# A nanobody at the active site of peptide deformylase

A cysteine in the conserved Glu-Gly-Cys-Leu motif is the landmark of this site. In peptide deformylases, which remove the formyl group from newly made proteins, it helps hold the catalytic metal. The target here was the enzyme from the Parcubacteria group, and the binder was a nanobody of 123 residues. All structures and binding outcomes below were computed predictions, not experimental measurements.

Target sequence: MKKILQKENSILRKVAQEVPIKEIGSAKIKKIIKEMTEALANEPEGVALAAPQIGYGLRLFIVAKHKLSQEENPLAGGEFLIFINPKILKTSQKKVFLKEGCLSLTGIYKEIWRKEKALIEAYDENGKKFRRGASGLLAEIIQHEVDHLNGILFIDKK

Starting nanobody: QVQLQESGGGLVQPGGSLRLSCAASGDISKFDFVGWYRQAPGHQRELVAVKTSDGDAHYTESVKGRFTISRDNARKMVYLQMNSLKPEDTAVYYCNARKYDRKYQFGRKTDYWGQGTQVTVSS

Co-folded model of the target and the binder:
């Protein structure tokens, strides 16, 4: 089982590389996704995880569906949402004020402004491109996890 | 558990002022946030102002410089001073207290709400 790296690890400060489109759905990427899902499931308080948090410098994050509200998590699909090569296409002007934590910053919580809504584009585990609008917890997660892929931690925010 | 009751709403002309008050039934010093939200007809409830437990104040952009939030923990009161009121400020204003559970990566929140007080800005 892969360990979740803490804030001192330099990989969390690097900009992650895109997964080549032809490699999406490969045994290599499927294994990484499996390791991520196992690591996240081993954290009772875990909601989402980015690949750099377990040592992979790839633009990939996952979300545990059962941690989302019914409005954010339709009943179809597997146990996890999977976002490969995610891009935030736009965010709302309206912001919300939240208190946020992170699995790589154990015991640290910070008050932070996040955009209320976000539109994300990504590939799923089968290499299919999709777009998804989000609000609430999922919008917060998307912004937090994409920050990880850019070497940004929530403690950097004002 | 806490109960919140707003007062001080009313009808005011553009450019006018109102002071909203929120009385809490219990200790508000242990909440992560106390604040004010508003909801206009046909809109979702939106944040107006929040006061953190360490004393910082934060405002939505449309009210910065015009509204001031304050709290009095000893008297269990939260206030919103609203100056230079505009027709766009017309809404039901709700007092809020929020506490976060630090067990979760993105902290579960528990919100306590008042019943609201109407503010109408009309010429």
């Amino acid at each position: 089982m892969k360990k979740i790296l803490q804030k001192e690890n330099s990989i969390l400060r690097k900009v992650a590389q895109e997964v080549p489109i032809k490699e999406i759905g490969s045994a290599k990427i499927k294994k990484i996704i499996k390791e991520m899902t196992e690591a996240l499931a081993n954290e009772p308080e875990g909601v989402a995880l980015a690949a750099p948090q377990i040592g992979y410098g790839l633009r990939l994050f996952i979300v545990a569906k059962h941690k989302l509200s019914q409005e954010e998590n339709p009943l179809a699909g597997g146990e996890f949402l999977i976002f490969i090569n995610p891009k935030i296409l736009k965010t709302s002007q309206k912001k919300v004020f939240l208190k946020e934590g992170c699995l790589s910053l154990t015991g640290i919580y910070k008050e932070i402004w996040r955009k209320e809504k976000a539109l994300i584009e990504a590939y799923d585990e089968n290499g299919k491109k999709f777009r998804r609008g989000a609000s609430g917890l999922l919008a917060e997660i998307i912004q937090h996890e994409v920050d990880h892929l850019n070497g940004i931690l929530f403690i950097d925010k004002k | 558990q806490v109960q919140l009751q707003e007062s001080g709403g009313g009808l005011v002309q553009p450019g006018g002022s109102l002071r909203l008050s929120c009385a809490a039934s219990g200790d508000i010093s242990k909440f992560d946030f106390v604040g004010w939200y508003r909801q206009a007809p046909g809109h979702q409830r939106e944040l107006v102002a929040v006061k953190t437990s360490d004393g910082d104040a934060h405002y939505t952009e449309s009210v910065k410089g015009r509204f001031t939030i304050s709290r009095d923990n000893a008297r269990k009161m939260v206030y919103l001073q609203m100056n230079s009121l505009k027709p766009e400020d017309t809404a039901v204003y709700y007092c809020n207290a929020r506490k976060y559970d630090r067990k979760y990566q993105f902290g579960r929140k528990t919100d306590y709400w008042g019943q609201g007080t109407q503010v109408t800005v009309s010429s």

Positions are counted sequentially along each chain, without an antibody numbering scheme. Every replacement was made in the nanobody, and each candidate was built from the running best and compared with it.

## CDR1, CDR2 and the strand around the target's Lys99

The first candidate carried Val50Gln in CDR2 and ranked far lower than the starting design. Val50 had rested against the target's Phe97, while the glutamine version could not be placed reliably on the target. A longer, polar side chain probably suited that aromatic surface less well than a compact hydrophobic one.

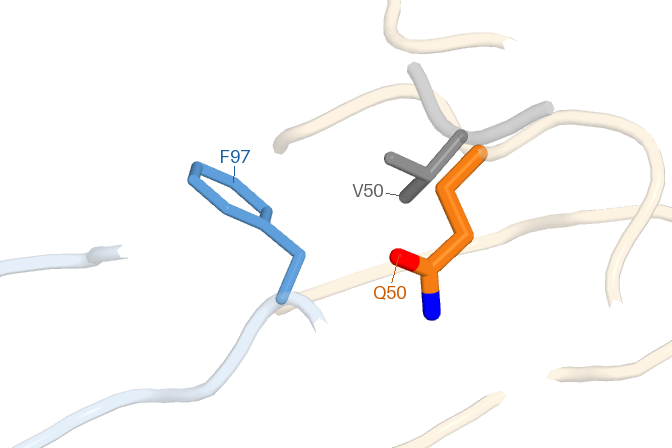
Val50Gln beside the target's Phe97, with the old side chain in gray, the new one in orange and target residues in blue. Only one of the repeated predictions is pictured each time, with dashes for its possible hydrogen bonds; the discussion ignores those that don't recur across predictions.

Asp32Asn, in CDR1, was strongly disfavored by the calculation. The aspartate had formed a salt bridge with the target's Lys99, and no dependable complex emerged without it. Asparagine has nearly the same shape but is neutral, which suggested that the charge mattered.

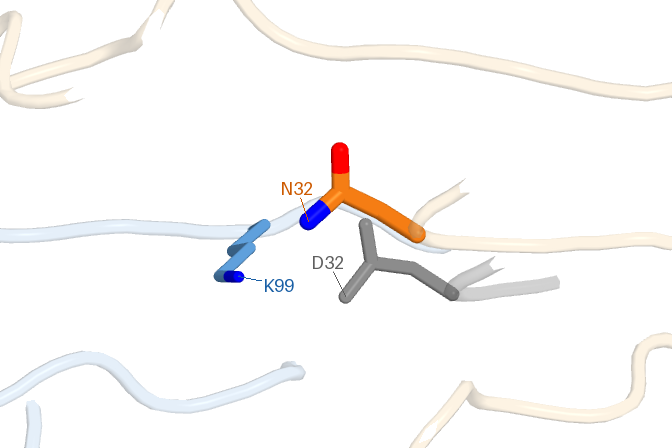
Asp32Asn with the target's Lys99.

The next candidate combined Phe33Val in CDR1 with Tyr100Met and Tyr104Trp in CDR3, and it scored far below the running best. Phe33 had covered the target's Phe97, Leu98 and Glu111. Tyr100 had lain against the target's Leu98 and Lys99, hydrogen bonding to the Lys99 backbone, and Tyr104 had leaned on the target's Glu45. With all three aromatics altered and the binding mode uncertain, no single replacement could be blamed.

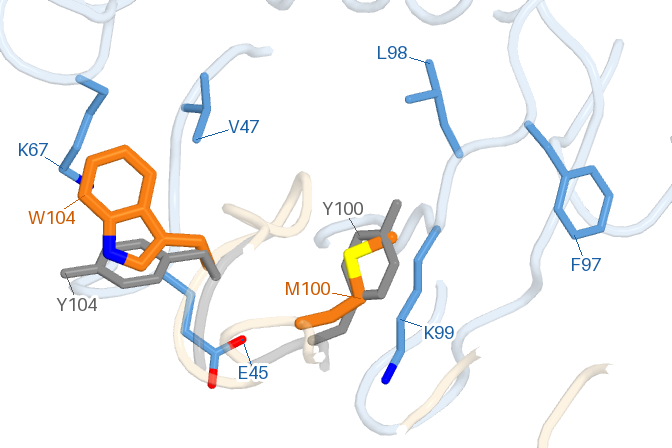
Tyr104Trp and Tyr100Met among the target's Glu45, Val47, Lys67, Phe97, Leu98 and Lys99.

Arg102Leu, in CDR3, ranked higher and became the running best. The arginine had put a positive charge close to the target's Lys99. Leucine instead made nonpolar contact with that lysine, while keeping the packing and backbone hydrogen bond to the target's Tyr109. Relief of charge repulsion was a plausible reason for the gain, which came even though the nanobody's Thr52 lost touch with the target's Phe97.

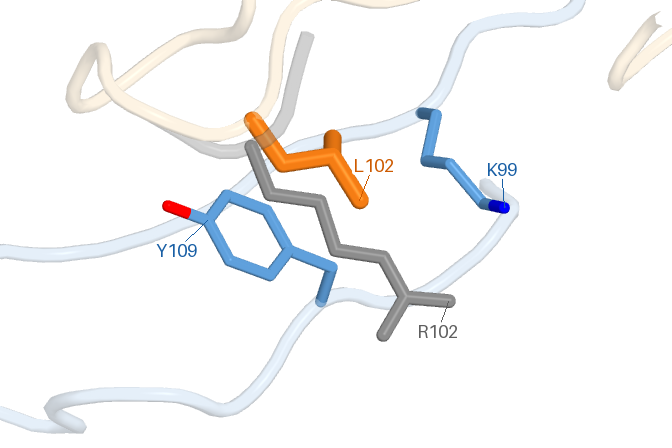
Arg102Leu with the target's Lys99 and Tyr109.

Tyr59Asp in CDR2, together with Arg98Asn and Tyr100Ser in CDR3, was expected to hurt badly. Tyr59 had only grazed the target's Trp113, and Arg98 had only brushed its Phe97 and Leu98. Tyr100 had the most evident contacts to lose, since serine could hardly reach as far along the strand. The candidate had no trustworthy placement, however, and the three effects could not be separated.

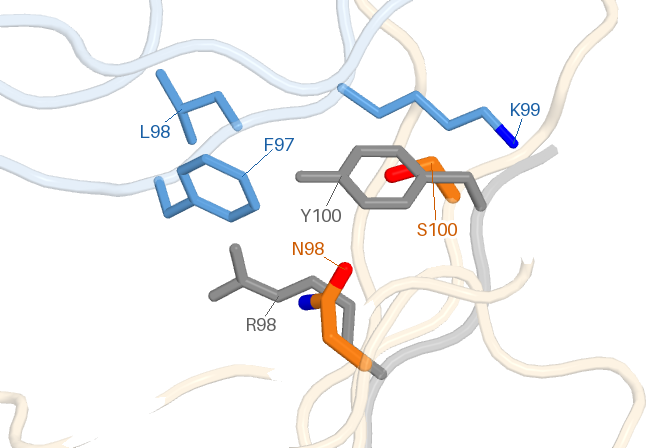
Tyr100Ser and Arg98Asn near the target's Phe97, Leu98 and Lys99.

A candidate pairing Phe33Leu in CDR1 with Tyr104Gly in CDR3 ranked much lower. Leu33 still met the target's Phe97 but no longer its Leu98 or Glu111, and Gly104 hardly reached the target's Glu45. Backbone hydrogen bonds also disappeared, from the nanobody's Leu102 to the target's Tyr109 and from its Gln105 to the target's Glu45. Glycine may have loosened CDR3, although its effect was not isolated.

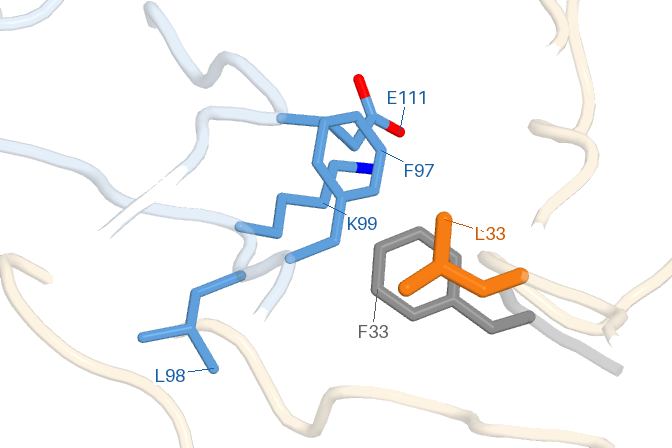
Phe33Leu beside the target's Phe97, Leu98, Lys99 and Glu111.

## CDR3 at the cysteine loop and the neighboring strand

His58Gly in CDR2, with Gln105Thr and Gly107Pro in CDR3, scored above the running best, and all three were carried forward. Gly58 gave up nearly all of the histidine's contact with the target's Phe97 and Trp113. Thr105 kept the backbone pairing with the target's Glu45 and Gly101 and stayed against its Cys102 and Leu103. It exchanged the glutamine's hydrogen bonds to the target's Val47 and Ala48 backbone for one to the Glu45 backbone.

Pro107 settled against the target's Lys99 and Tyr109, where glycine had made no lasting contact, while the nanobody's Leu102 left Lys99. The nanobody's framework Arg45 also gained a backbone hydrogen bond to the target's Lys94. Proline may have both filled space and stiffened the loop, but the credit belonged to the set.

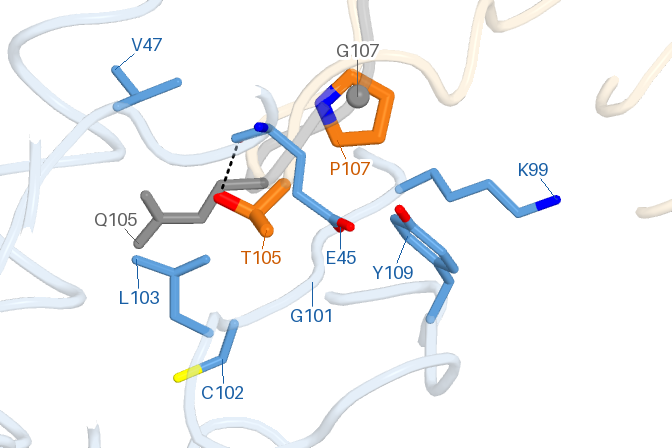
Gln105Thr and Gly107Pro among the target's Glu45, Val47, Lys99, Gly101, Cys102, Leu103 and Tyr109.

Thr105Gly with Pro107Leu, both in CDR3, was heavily disfavored. The pair removed the threonine side chain from the target's cysteine loop and the proline ring from its Lys99 and Tyr109, leaving no credible bound arrangement. Both replacements allow more backbone motion, so the loop may have stopped holding its binding shape.

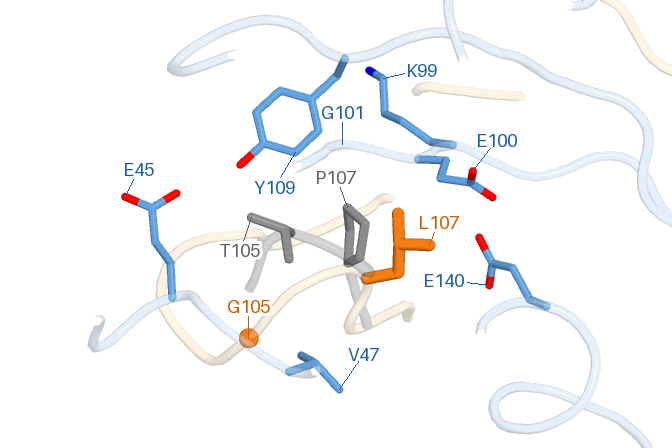
Thr105Gly and Pro107Leu laid onto the earlier design's pose, with the target's Glu45, Val47, Lys99, Glu100, Gly101, Tyr109 and Glu140.

Asp32Ser, in CDR1, scored far below the running best. Serine still hydrogen bonded to the target's Lys99, but the salt bridge was gone, and the nanobody's Tyr100 slipped off the target's Leu98. As with asparagine, a neutral polar group appeared to be a poor substitute for the carboxylate.

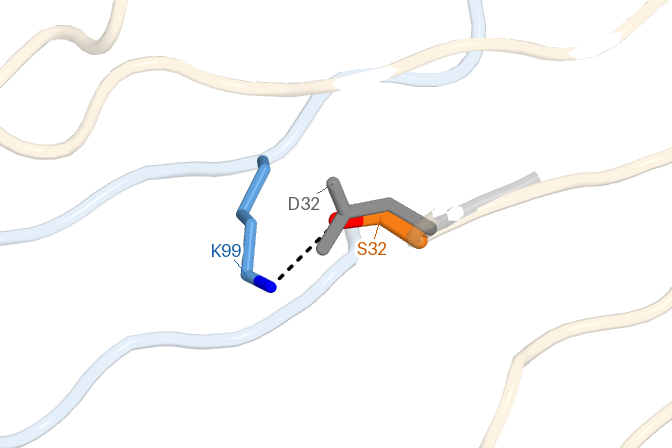
Asp32Ser with the target's Lys99.

The calculation strongly disfavored Tyr100Ala in CDR3. Alanine could supply neither the tyrosine's broad contact with the target's Leu98 and Lys99 nor its hydrogen bond to the Lys99 backbone, and the complex became uncertain. Made alone, this replacement showed that trimming position 100 was enough to upset the predicted interface.

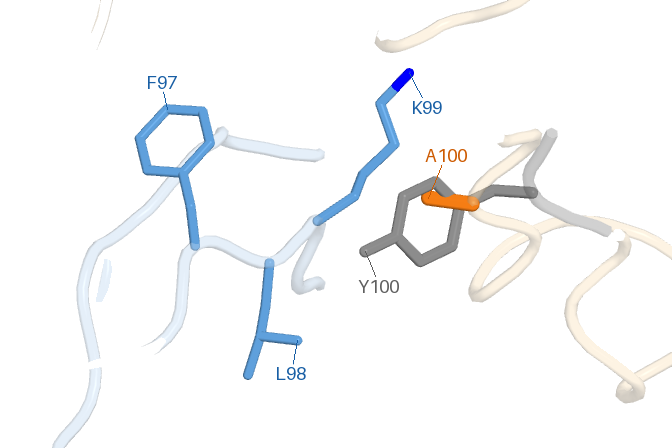
Tyr100Ala laid onto the earlier design's pose, beside the target's Phe97, Leu98 and Lys99.

Leu102Glu and Pro107Gly, made together in CDR3, ranked far lower. Glu102 formed a salt bridge with the target's Lys99 but lost the leucine's packing and backbone hydrogen bond to its Tyr109. Gly107 made no consistent contact. Hydrogen bonds from the nanobody's Arg45 to the target's Lys94 and from its Arg98 to the target's Phe97 backbone also went. The new ion pair evidently did not make up for these losses.

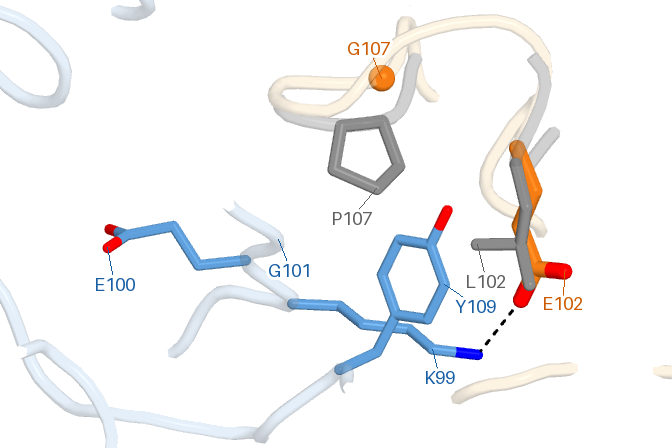
Leu102Glu and Pro107Gly with the target's Lys99, Glu100, Gly101 and Tyr109.

Asp32Thr in CDR1 plus Tyr104Asp in CDR3 was expected to hurt severely, and the model found no convincing fit. Threonine removed the charge facing the target's Lys99. Aspartate replaced a ring that had come to lie against the target's Glu45, Val47 and Lys67, and it may have been repelled by Glu45. The other results at position 32 suggested that the threonine alone could have been enough.

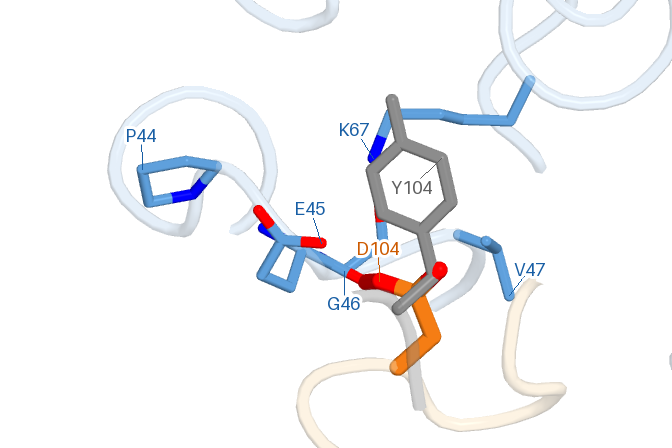
Tyr104Asp near the target's Pro44, Glu45, Gly46, Val47 and Lys67.

## The strand face around the target's Phe97 and Leu98

Phe33Ser in CDR1 and Tyr59Met in CDR2 were favored by the calculation, and the pair entered the running best. Ser33 kept none of the phenylalanine's contacts with the target's Phe97, Leu98 and Glu111, while Met59, like the tyrosine, merely skimmed the target's Trp113. The nanobody's Lys109 took up contact with the target's Leu98 as Tyr100 left it, and Leu102 lost its backbone hydrogen bond to the target's Tyr109.

These contacts did not explain the gain. Still, a ring at position 33 proved dispensable here, which cast more suspicion on the replacements that had accompanied Phe33Val and Phe33Leu.

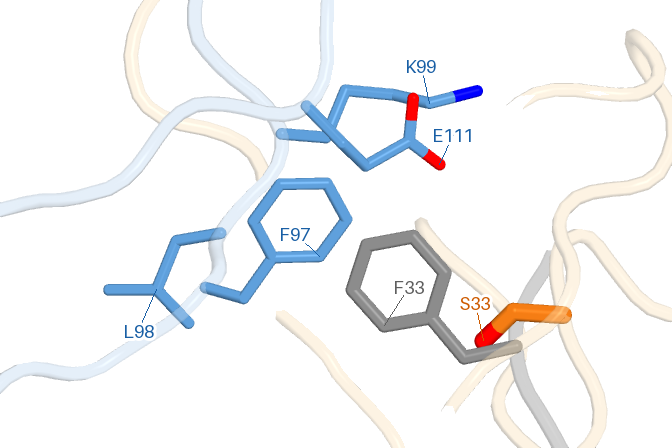
Phe33Ser beside the target's Phe97, Leu98, Lys99 and Glu111.

Tyr100Ile, in CDR3, ranked much lower than the running best. Isoleucine scarcely touched the target's Lys99 and lost the hydrogen bond to its backbone. The nanobody's Asp32 salt bridge and Arg98 hydrogen bond vanished too, and its Asp56 came close to the like-charged Glu111 of the target. Hydrophobic bulk alone seemed insufficient, and the tyrosine may have helped position its neighbors.

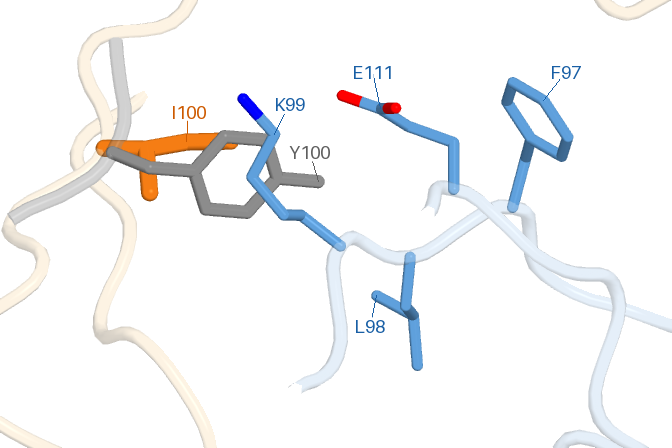
Tyr100Ile with the target's Phe97, Leu98, Lys99 and Glu111.

## CDR3 between the target's loops, strand and helices

Tyr104His, Thr105Gln and Pro107Val, all in CDR3, together scored far below the running best. His104 hydrogen bonded to the target's Glu45 but gave up the tyrosine's packing there and on Val47 and Lys67. Gln105 regained its original bonds to the target's Val47 and Ala48 backbone, and Val107 touched the target's Lys99, Glu100 and Tyr109. Meanwhile the nanobody's Tyr100 switched its hydrogen bond from the target's Lys99 backbone to Glu111. The new contacts may have come at the cost of a poorer overall fit, though no one replacement could be singled out.

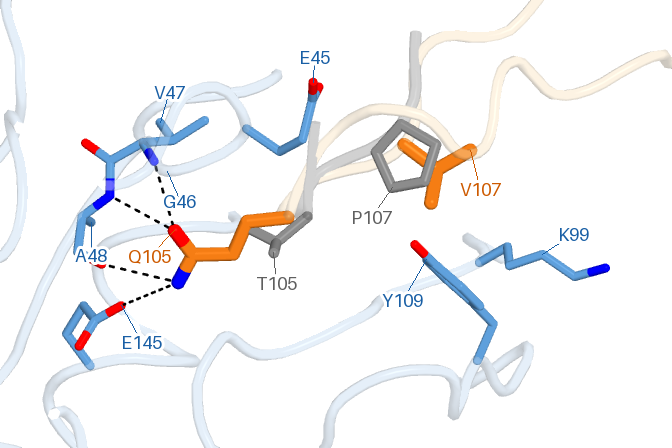
Thr105Gln and Pro107Val among the target's Glu45, Gly46, Val47, Ala48, Lys99, Tyr109 and Glu145.

Arg108Lys, in CDR3, ranked about level with the running best and was not kept. The arginine had hydrogen bonded to the backbone of the target's Lys67, whereas lysine only brushed its Gln70. That bond apparently contributed little, at least while the positive charge remained.

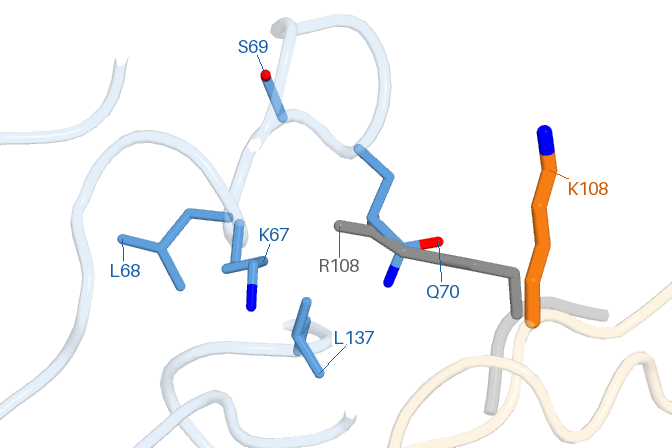
Arg108Lys near the target's Lys67, Leu68, Ser69, Gln70 and Leu137.

Arg98Met, at the base of CDR3, was expected to hurt greatly. Methionine lost the arginine's hydrogen bond to the target's Phe97 backbone and found no stable contact of its own. The nanobody's Leu47, Val50 and Thr52 also came away from the target's Trp113, Phe97 and Glu111, respectively. This suggested that the arginine helped hold that whole face against the strands.

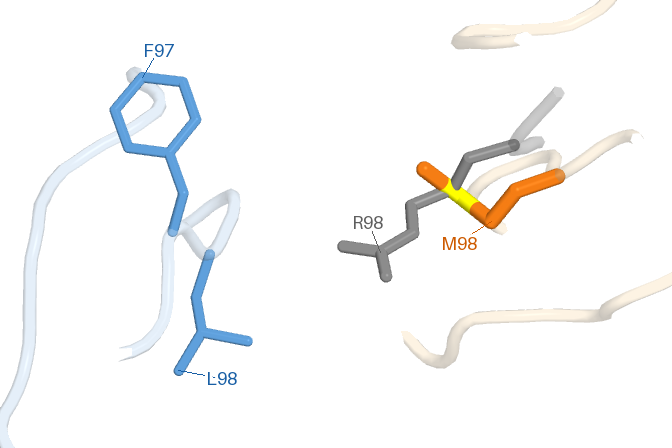
Arg98Met with the target's Phe97 and Leu98.

Phe106Thr, in CDR3, ranked lower. The phenylalanine had filled a pocket formed by the target's Val47, Glu100, Leu137, Glu140, Ile141 and His144, and threonine only skimmed part of that lining. The nanobody's Pro107 gained contact with the target's Glu100, but a small polar side chain probably left too much of the pocket empty.

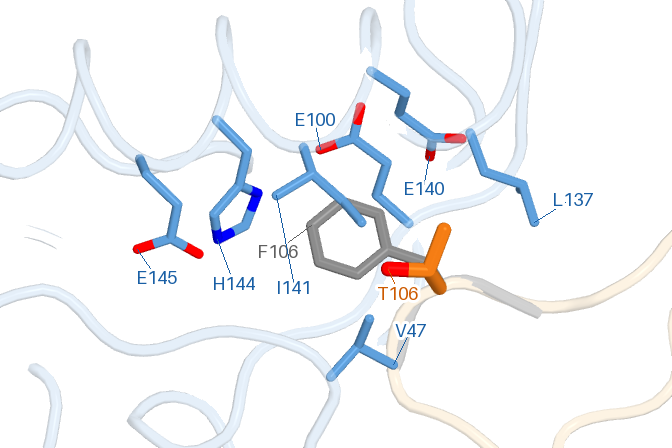
Phe106Thr among the target's Val47, Glu100, Leu137, Glu140, Ile141, His144 and Glu145.

## The interface as a whole

The best design overall carried Phe33Ser, His58Gly, Tyr59Met, Arg102Leu, Gln105Thr and Gly107Pro. It ranked far higher than the starting nanobody, and its interface was predicted with confidence.

Final nanobody: QVQLQESGGGLVQPGGSLRLSCAASGDISKFDSVGWYRQAPGHQRELVAVKTSDGDAGMTESVKGRFTISRDNARKMVYLQMNSLKPEDTAVYYCNARKYDLKYTFPRKTDYWGQGTQVTVSS

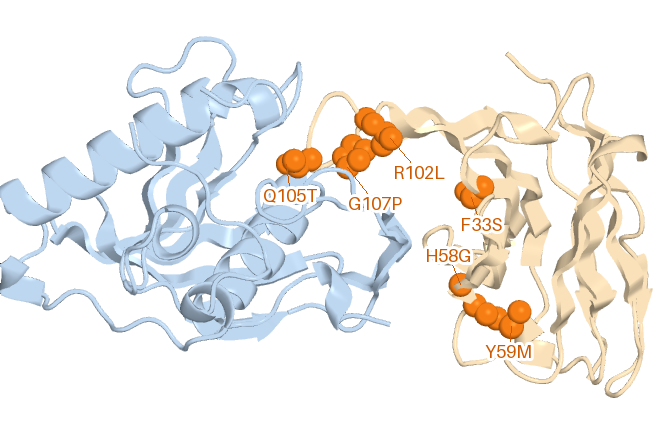
The whole final complex, with the target in pale blue, the nanobody in pale orange and side chains that differ from the start as orange spheres.

Along the target's strand from Phe97 to Lys99, the predictions favored four nanobody side chains, each supported by a single replacement. These were a negative Asp32 facing Lys99, a compact hydrophobic Val50 on Phe97, and Arg98 and Tyr100 hydrogen bonding to the strand's backbone.

In the rest of CDR3, they favored a large ring at position 106 for the pocket beside the target's His144, and leucine over arginine at 102, next to the target's Tyr109. They also favored Tyr104 against the target's Glu45 loop, Thr105 against its cysteine loop and Pro107 on its Lys99 and Tyr109, although these were only tested in combinations. The nanobody could do without its original rings at 33, 58 and 59, and it tolerated lysine at 108.

The predictions argued against neutralizing Asp32, putting a positive charge at 102, making position 50 long and polar, or stripping Arg98 and Tyr100 of their hydrogen-bonding groups. They also disfavored shrinking Phe106 and, less certainly, introducing glycine at 104, 105 or 107.